# A nanobody against a Streptomyces STAS domain

The starting design is a nanobody that lies across a strand and a neighbouring helix of its target, a STAS domain-containing protein from Streptomyces.

Target sequence: MWLPSQLFEGVIPFTISTQYLDDTVLLMACGEIDRACEPVCDDVLASLPATLSSVVLDMQKVPFMDVTGLHFLCALHRHTTRHRIQLHTRGWRAQPRYVLDSALHLDLQGADLNIAVRAALDLL

Starting nanobody: QVQLVESGGGLVQAGGSLRLSCAASGRTFIINIMGWFRQAPGKEREFVAAIAPSSGRTYYADSVKGRFTISRDNAKNTVYLQMNSLKPEDTAVYYCAASKLVTTAPYLPEFYDYWGQGTQVTVSS

The two are predicted to dock like this:
């Protein structure tokens, strides 16, 4: 990817890749998560087959997230629960983990978010 | 493991319309975004439009917004580019592309894993 950094004004593309192995999908997120990432997160959710056995969300390449990351986790947890799909998360970096911890203490998003965050922390 | 075949290119007068098709085959379930790029002689390949097959979210280059429409037919694994109000500057080889990624930057060709052979579109004045 060859664009001069001064022309981007600090904007770095965010990606989510999907890799299928049998009835499992690996979602590998890369880059910082903020409000601009909502369309990407929505598109990934819409693409997930209801017939999966499990989803693994890998956050190893996500150094930063805001509340958009919490909303994505909550929506992913809701989708997988609705379809009886196992959700596993891994690779939570320090700043995203701090956001998860903060969300539990502040009770910002209600019961659904709290359940999703607890599930993610137990699976780390 | 995905093959893309474009069709629908040709010669058309300025102000006319043309519809390109891109049929995907193989392991099409792995595709998260399909798009169109174009390349005129002596120029770099440029983004035209993209669509996320499951959500239907669309993206357009500013130069084609309002004139071109990207759409898809899930049953046929086919993506279309309806090109209206064509201008001579639209003359190029049009390439279909597909990505295993979803990204905030679908206009970057580096994020596309599969490419078609291209179809020529020529707009006469």

Residues are numbered sequentially along each chain, not by an antibody scheme. The binder's CDR3 runs beside target residues Pro13 to Ser17, pairing backbone to backbone with Phe14 and Ile16. CDR2 faces the target helix around Asp43, while CDR1 reaches the target's Thr18 and Tyr20.

Nothing here has been measured: all structures and effects on binding are computed. Each trial mutates the working design, the best so far, and is compared with it.

## Trial 1: R57K

The binder's Arg57, in CDR2, rests on target Pro39 and forms a salt bridge with Asp43. R57K is predicted to leave a much weaker binder. No reliable docking emerges. Lysine keeps the charge, so arginine's reach or flat guanidinium group probably matters.

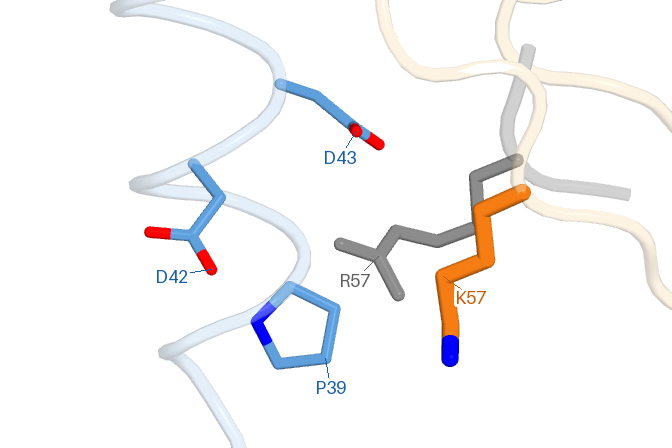
R57K near target Pro39, Asp42 and Asp43, with the old side chain gray, the new one orange and target residues blue. Here and below, any dashes link polar atoms that lie close in one sampled model; the text counts only contacts that most of the models share.

## Trial 2: S54T

Ser54, also in CDR2, lies against Ala46 and Ser47 of the target helix. The S54T variant is expected to engage the target less strongly than the working design. Threonine touches only Ala46, and its extra methyl may fit poorly so near the helix.

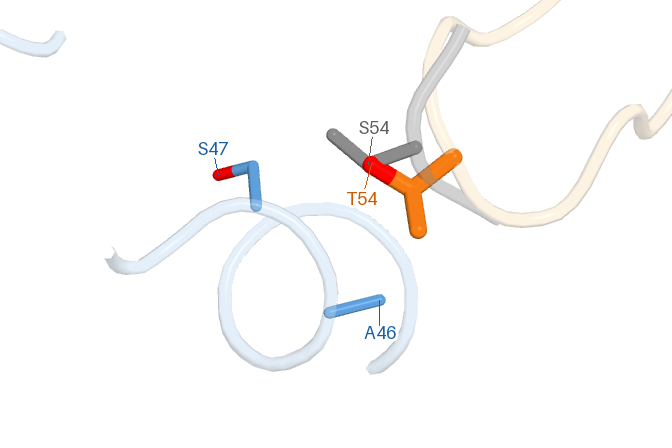
S54T beside target Ala46 and Ser47.

## Trial 3: T103G

Thr103, in CDR3, hydrogen-bonds to the backbone of target Phe14 and contacts Thr15. If the binder takes on T103G, its modelled engagement is impaired. Glycine only grazes the target, and the binder's Thr104 loses contact with target Val40, suggesting that Thr103 also steadies its neighbour.

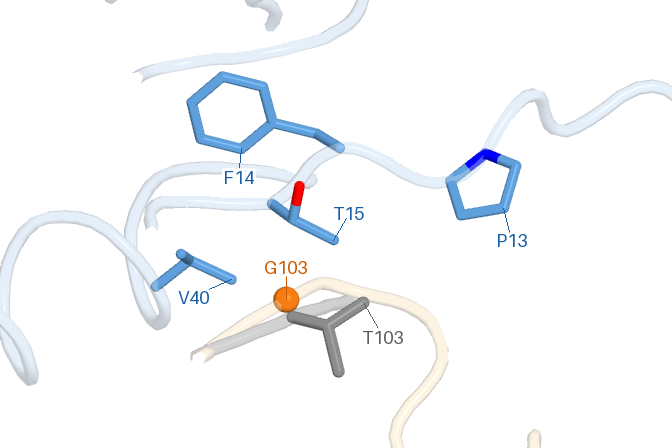
T103G with target Pro13, Phe14, Thr15 and Val40.

## Trial 4: T104M

The binder's Thr104 bonds to the target's Phe14 backbone through both main chain and side chain, and sits against Cys37 and Val40. T104M gives a far weaker binder in the prediction. Its placement becomes uncertain, plausibly because methionine lacks the hydroxyl and is too long for this niche.

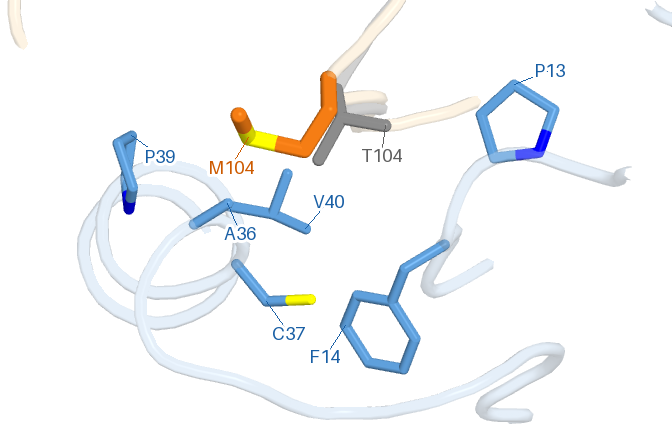
T104M among target Phe14, Cys37, Val40 and their neighbours.

## Trial 5: A105I

Ala105, in CDR3, rests on target Pro13. The A105I variant is predicted to engage far less strongly than the working design. The complex has no dependable arrangement, perhaps because a branched side chain cannot fit where a methyl does.

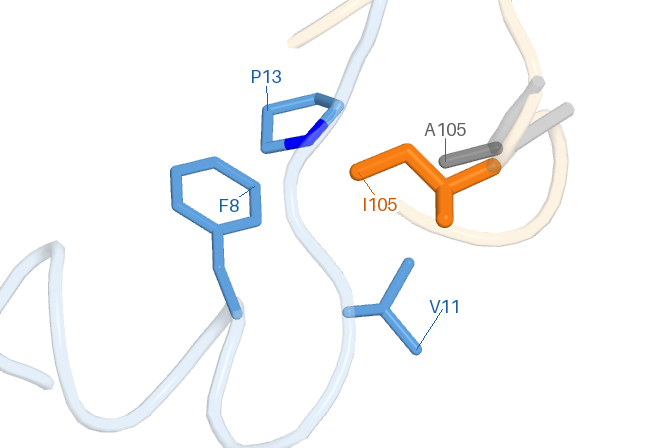
A105I near target Phe8, Val11 and Pro13.

## Trial 6: L108N

The binder's Leu108 only brushes target Pro13. With L108N, engagement will likely be severely impaired. The model cannot place the variant reliably. So slight a contact does not explain this, though leucine may support the shape of CDR3.

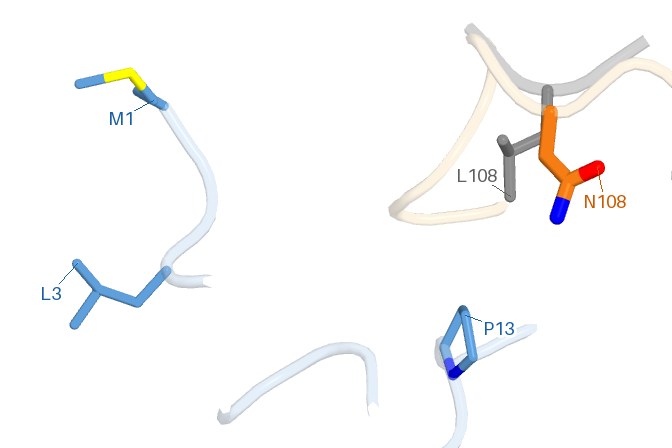
L108N near target Met1, Leu3 and Pro13.

## Trial 7: R57Y

Tyrosine now replaces the binder's Arg57, the partner of target Pro39 and Asp43. R57Y is computed to leave a much weaker binder. No trustworthy complex results, consistent with a neutral ring being unable to supply the salt bridge.

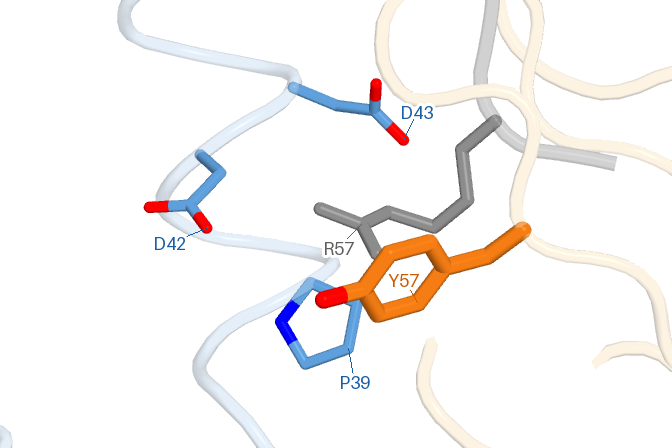
R57Y with target Pro39, Asp42 and Asp43.

## Trial 8: S54A

S54A removes the hydroxyl from the binder's Ser54, which touches target Ala46 and Ser47. The variant is predicted to engage more strongly than the working design, and takes its place. Alanine contacts just Ala46, as threonine did, so the likely advantage is a smaller, nonpolar side chain against the helix.

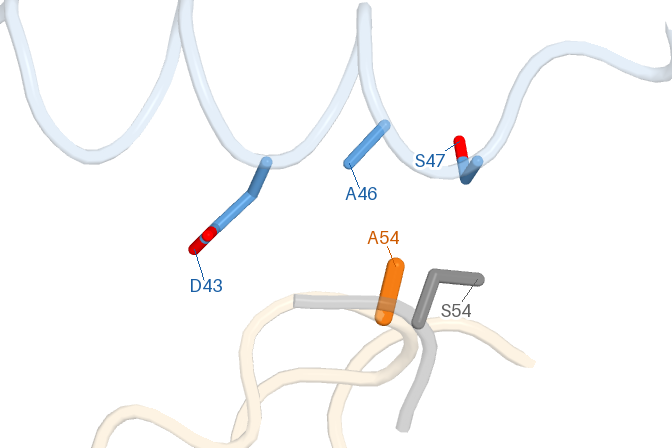
S54A beside target Asp43, Ala46 and Ser47.

## Trial 9: A105R

Arginine replaces the binder's Ala105, which lies on target Pro13. If the binder takes on A105R, its engagement is expected to suffer greatly. The docking is again unresolved, and as with isoleucine, crowding is a plausible cause.

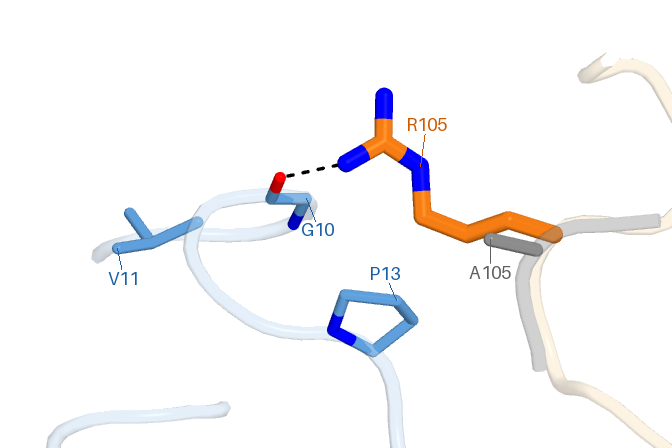
A105R near target Gly10, Val11 and Pro13.

## Trial 10: R57Y

R57Y is now tried alongside Ala54, in a model where the binder's Arg57 touches target Pro39 without the salt bridge. It leaves a far weaker predicted binder. Tyrosine keeps the Pro39 contact, and the backbone of the binder's Ser55 gains a hydrogen bond to target Asp43. These contacts do not explain the loss, though arginine may still offer longer-range attraction to the acidic helix.

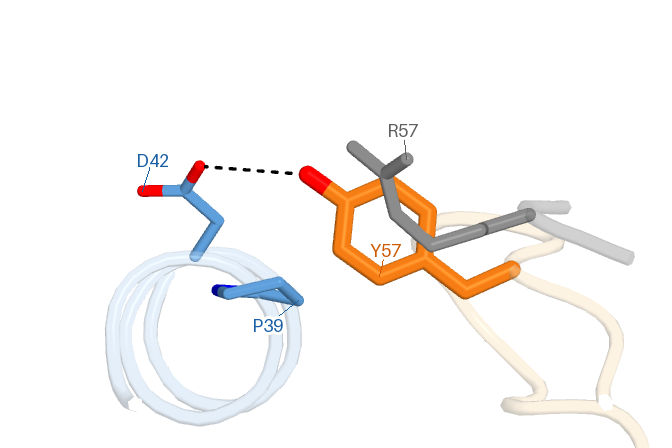
R57Y with target Pro39 and Asp42.

## Trial 11: S55T

Ser55, in CDR2, hydrogen-bonds to target Asp43. The S55T variant is predicted to engage more strongly, and becomes the working design, with Ala54 retained. Threonine keeps the bond and also presses against Asp43, so its methyl probably adds packing at no cost to the hydroxyl.

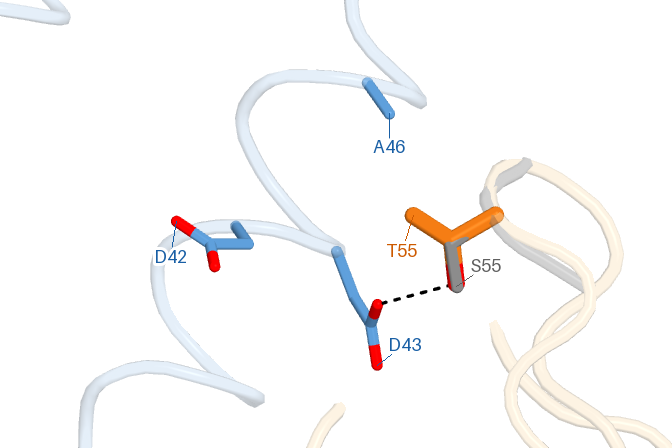
S55T beside target Asp42, Asp43 and Ala46.

## Trial 12: A54W

In the working design, the binder's Ala54 meets both Ala46 and Ser47 of the target. With A54W, engagement will likely be impaired. Tryptophan touches the same residues, and the binder's Val102 gains contact with target Asp43. The ring finds no new partner, and its bulk may be a burden.

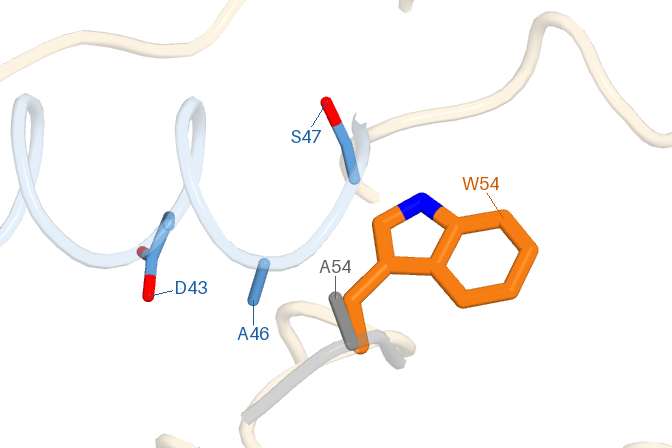
A54W beside target Asp43, Ala46 and Ser47.

## Trial 13: F111S

Phe111, in CDR3, covers target Pro13 and Thr15. F111S is expected to leave a much weaker binder. Serine makes no lasting contact, although the binder's Val102 again picks up target Asp43. The loss of a broad nonpolar face against the proline is the likely cause.

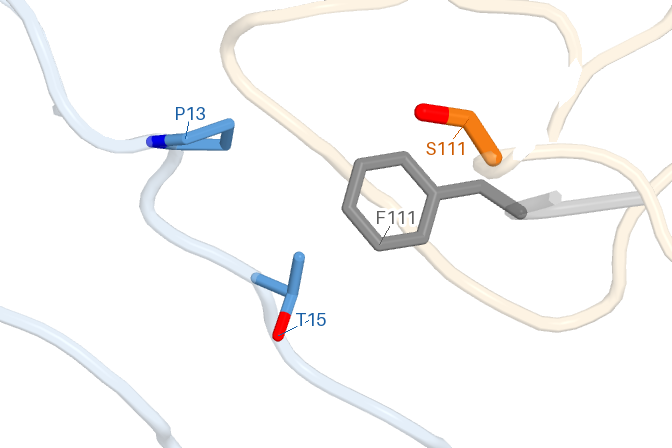
F111S with target Pro13 and Thr15.

## Trial 14: A105G

A105G removes the methyl with which the binder's Ala105 meets target Pro13. In the model, this variant engages far less strongly than the working design. Glycine scarcely reaches Pro13, while the binder's Val102 gains target Asp43. Together with the isoleucine and arginine results, this suggests a space sized for a methyl.

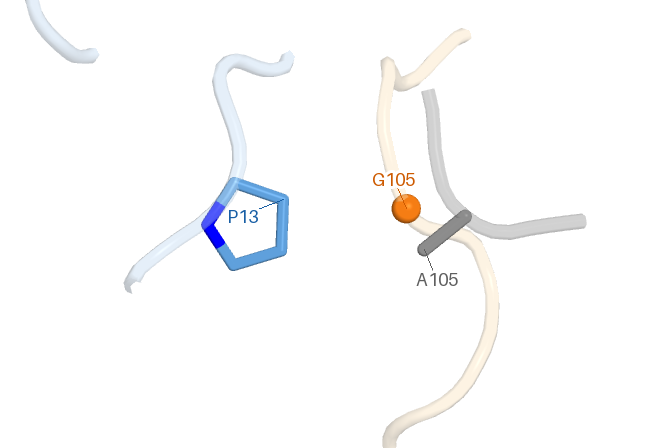
A105G beside target Pro13.

## Trial 15: L101D

Leu101, in CDR3, lies over Thr15 and Ser17 of the target strand. If the binder takes on L101D, its predicted engagement is roughly preserved, and the working design keeps leucine. Aspartate touches only Ser17, while the binder's Arg57 gains a salt bridge with target Asp42. This polar patch may not need a hydrophobic partner, or the new bridge may compensate.

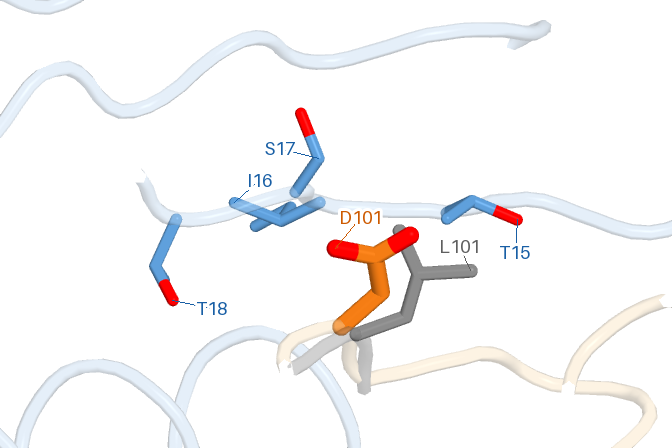
L101D over target Thr15, Ile16, Ser17 and Thr18.

## Trial 16: T103D

Aspartate replaces the binder's Thr103, which bonds to the target's Phe14 backbone and touches Thr15. T103D leaves a far weaker binder by prediction. No convincing complex forms. Like glycine, aspartate lacks the hydroxyl donor, and it may also bury a charge beside a backbone carbonyl.

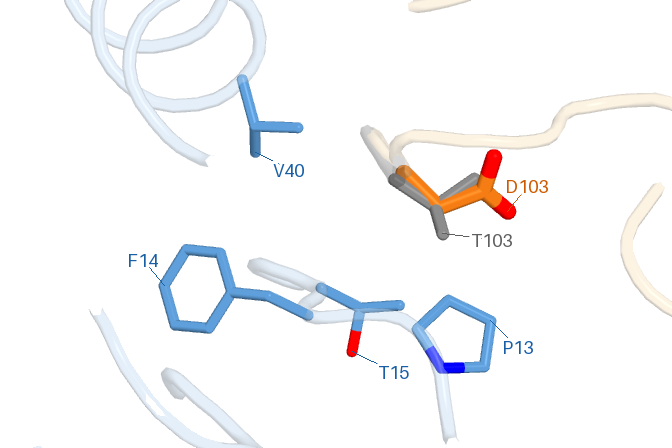
T103D with target Pro13, Phe14, Thr15 and Val40.

## Trial 17: L101Y

L101Y puts a ring where the binder's Leu101 meets target Thr15 and Ser17. The variant is computed to engage much less strongly than the working design. Tyrosine retains only Ser17, and the binder's Val102 gains target Asp43. Aspartate also loses Thr15 yet is tolerated, so ring size is the likelier problem.

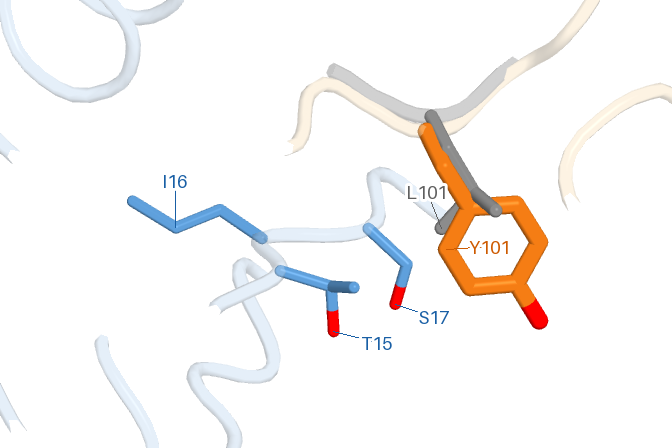
L101Y over target Thr15, Ile16 and Ser17.

## Trial 18: N32Q

Asn32, in CDR1, hydrogen-bonds to target Thr18 and Ser47 in the working design. With N32Q, engagement will likely be enhanced, and the mutation is kept. Glutamine holds the Ser47 bond and leans on Thr18 instead of bonding to it, while the binder's Arg57 gains packing against target Asp43. The longer side chain may span strand and helix more comfortably.

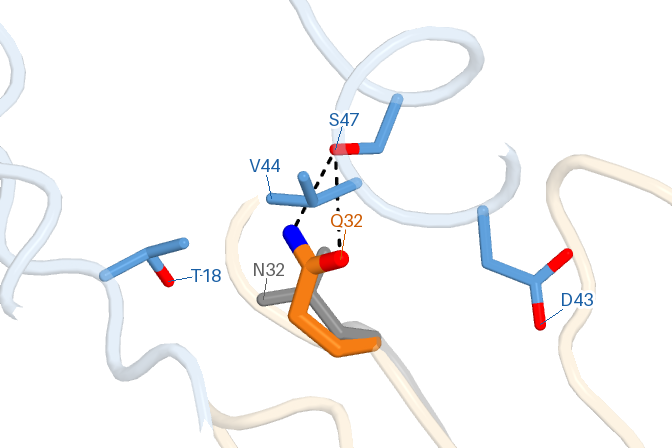
N32Q with target Thr18, Asp43, Val44 and Ser47.

## What the target asks of a binder

The best design combines S54A, S55T and N32Q. It is predicted to bind far better than the start, with a confidently modelled interface.

Final nanobody: QVQLVESGGGLVQAGGSLRLSCAASGRTFIIQIMGWFRQAPGKEREFVAAIAPATGRTYYADSVKGRFTISRDNAKNTVYLQMNSLKPEDTAVYYCAASKLVTTAPYLPEFYDYWGQGTQVTVSS

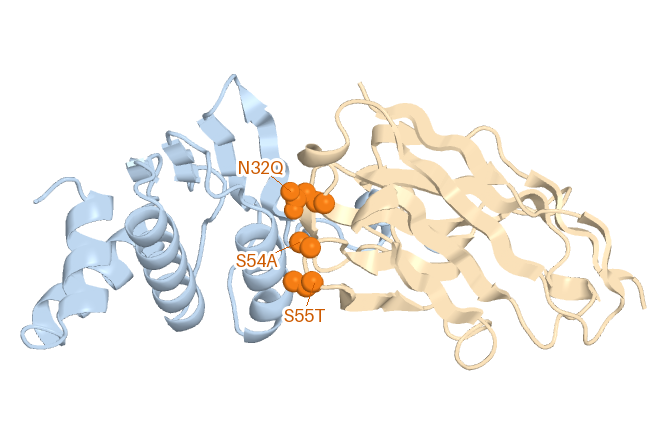
The final complex, with the target pale blue, the binder pale orange and side chains that differ from the start as orange spheres.

The predictions favor a CDR3 that pairs its backbone with target Phe14, Ile16 and Thr18. Within that loop, they prefer threonine at binder positions 103 and 104 for hydrogen bonds to the Phe14 backbone, and Ala105 and Phe111 for nonpolar contact with target Pro13. The binder's Leu108, which meets target Trp2 in the final model, is also best retained. Position 101 accepts leucine or aspartate.

Along the target helix, they favor the binder's Arg57 and Thr55 around Asp43, a small Ala54 against Ala46, and Gln32 reaching Ser47.

The changes to avoid, by these predictions, are lysine or tyrosine at binder position 57, larger side chains at 54, a bulky ring at 101, and either adding to or removing the methyl at 105. Loss of the hydroxyl at 103 or 104 is also disfavored, as are small polar residues at 108 and 111.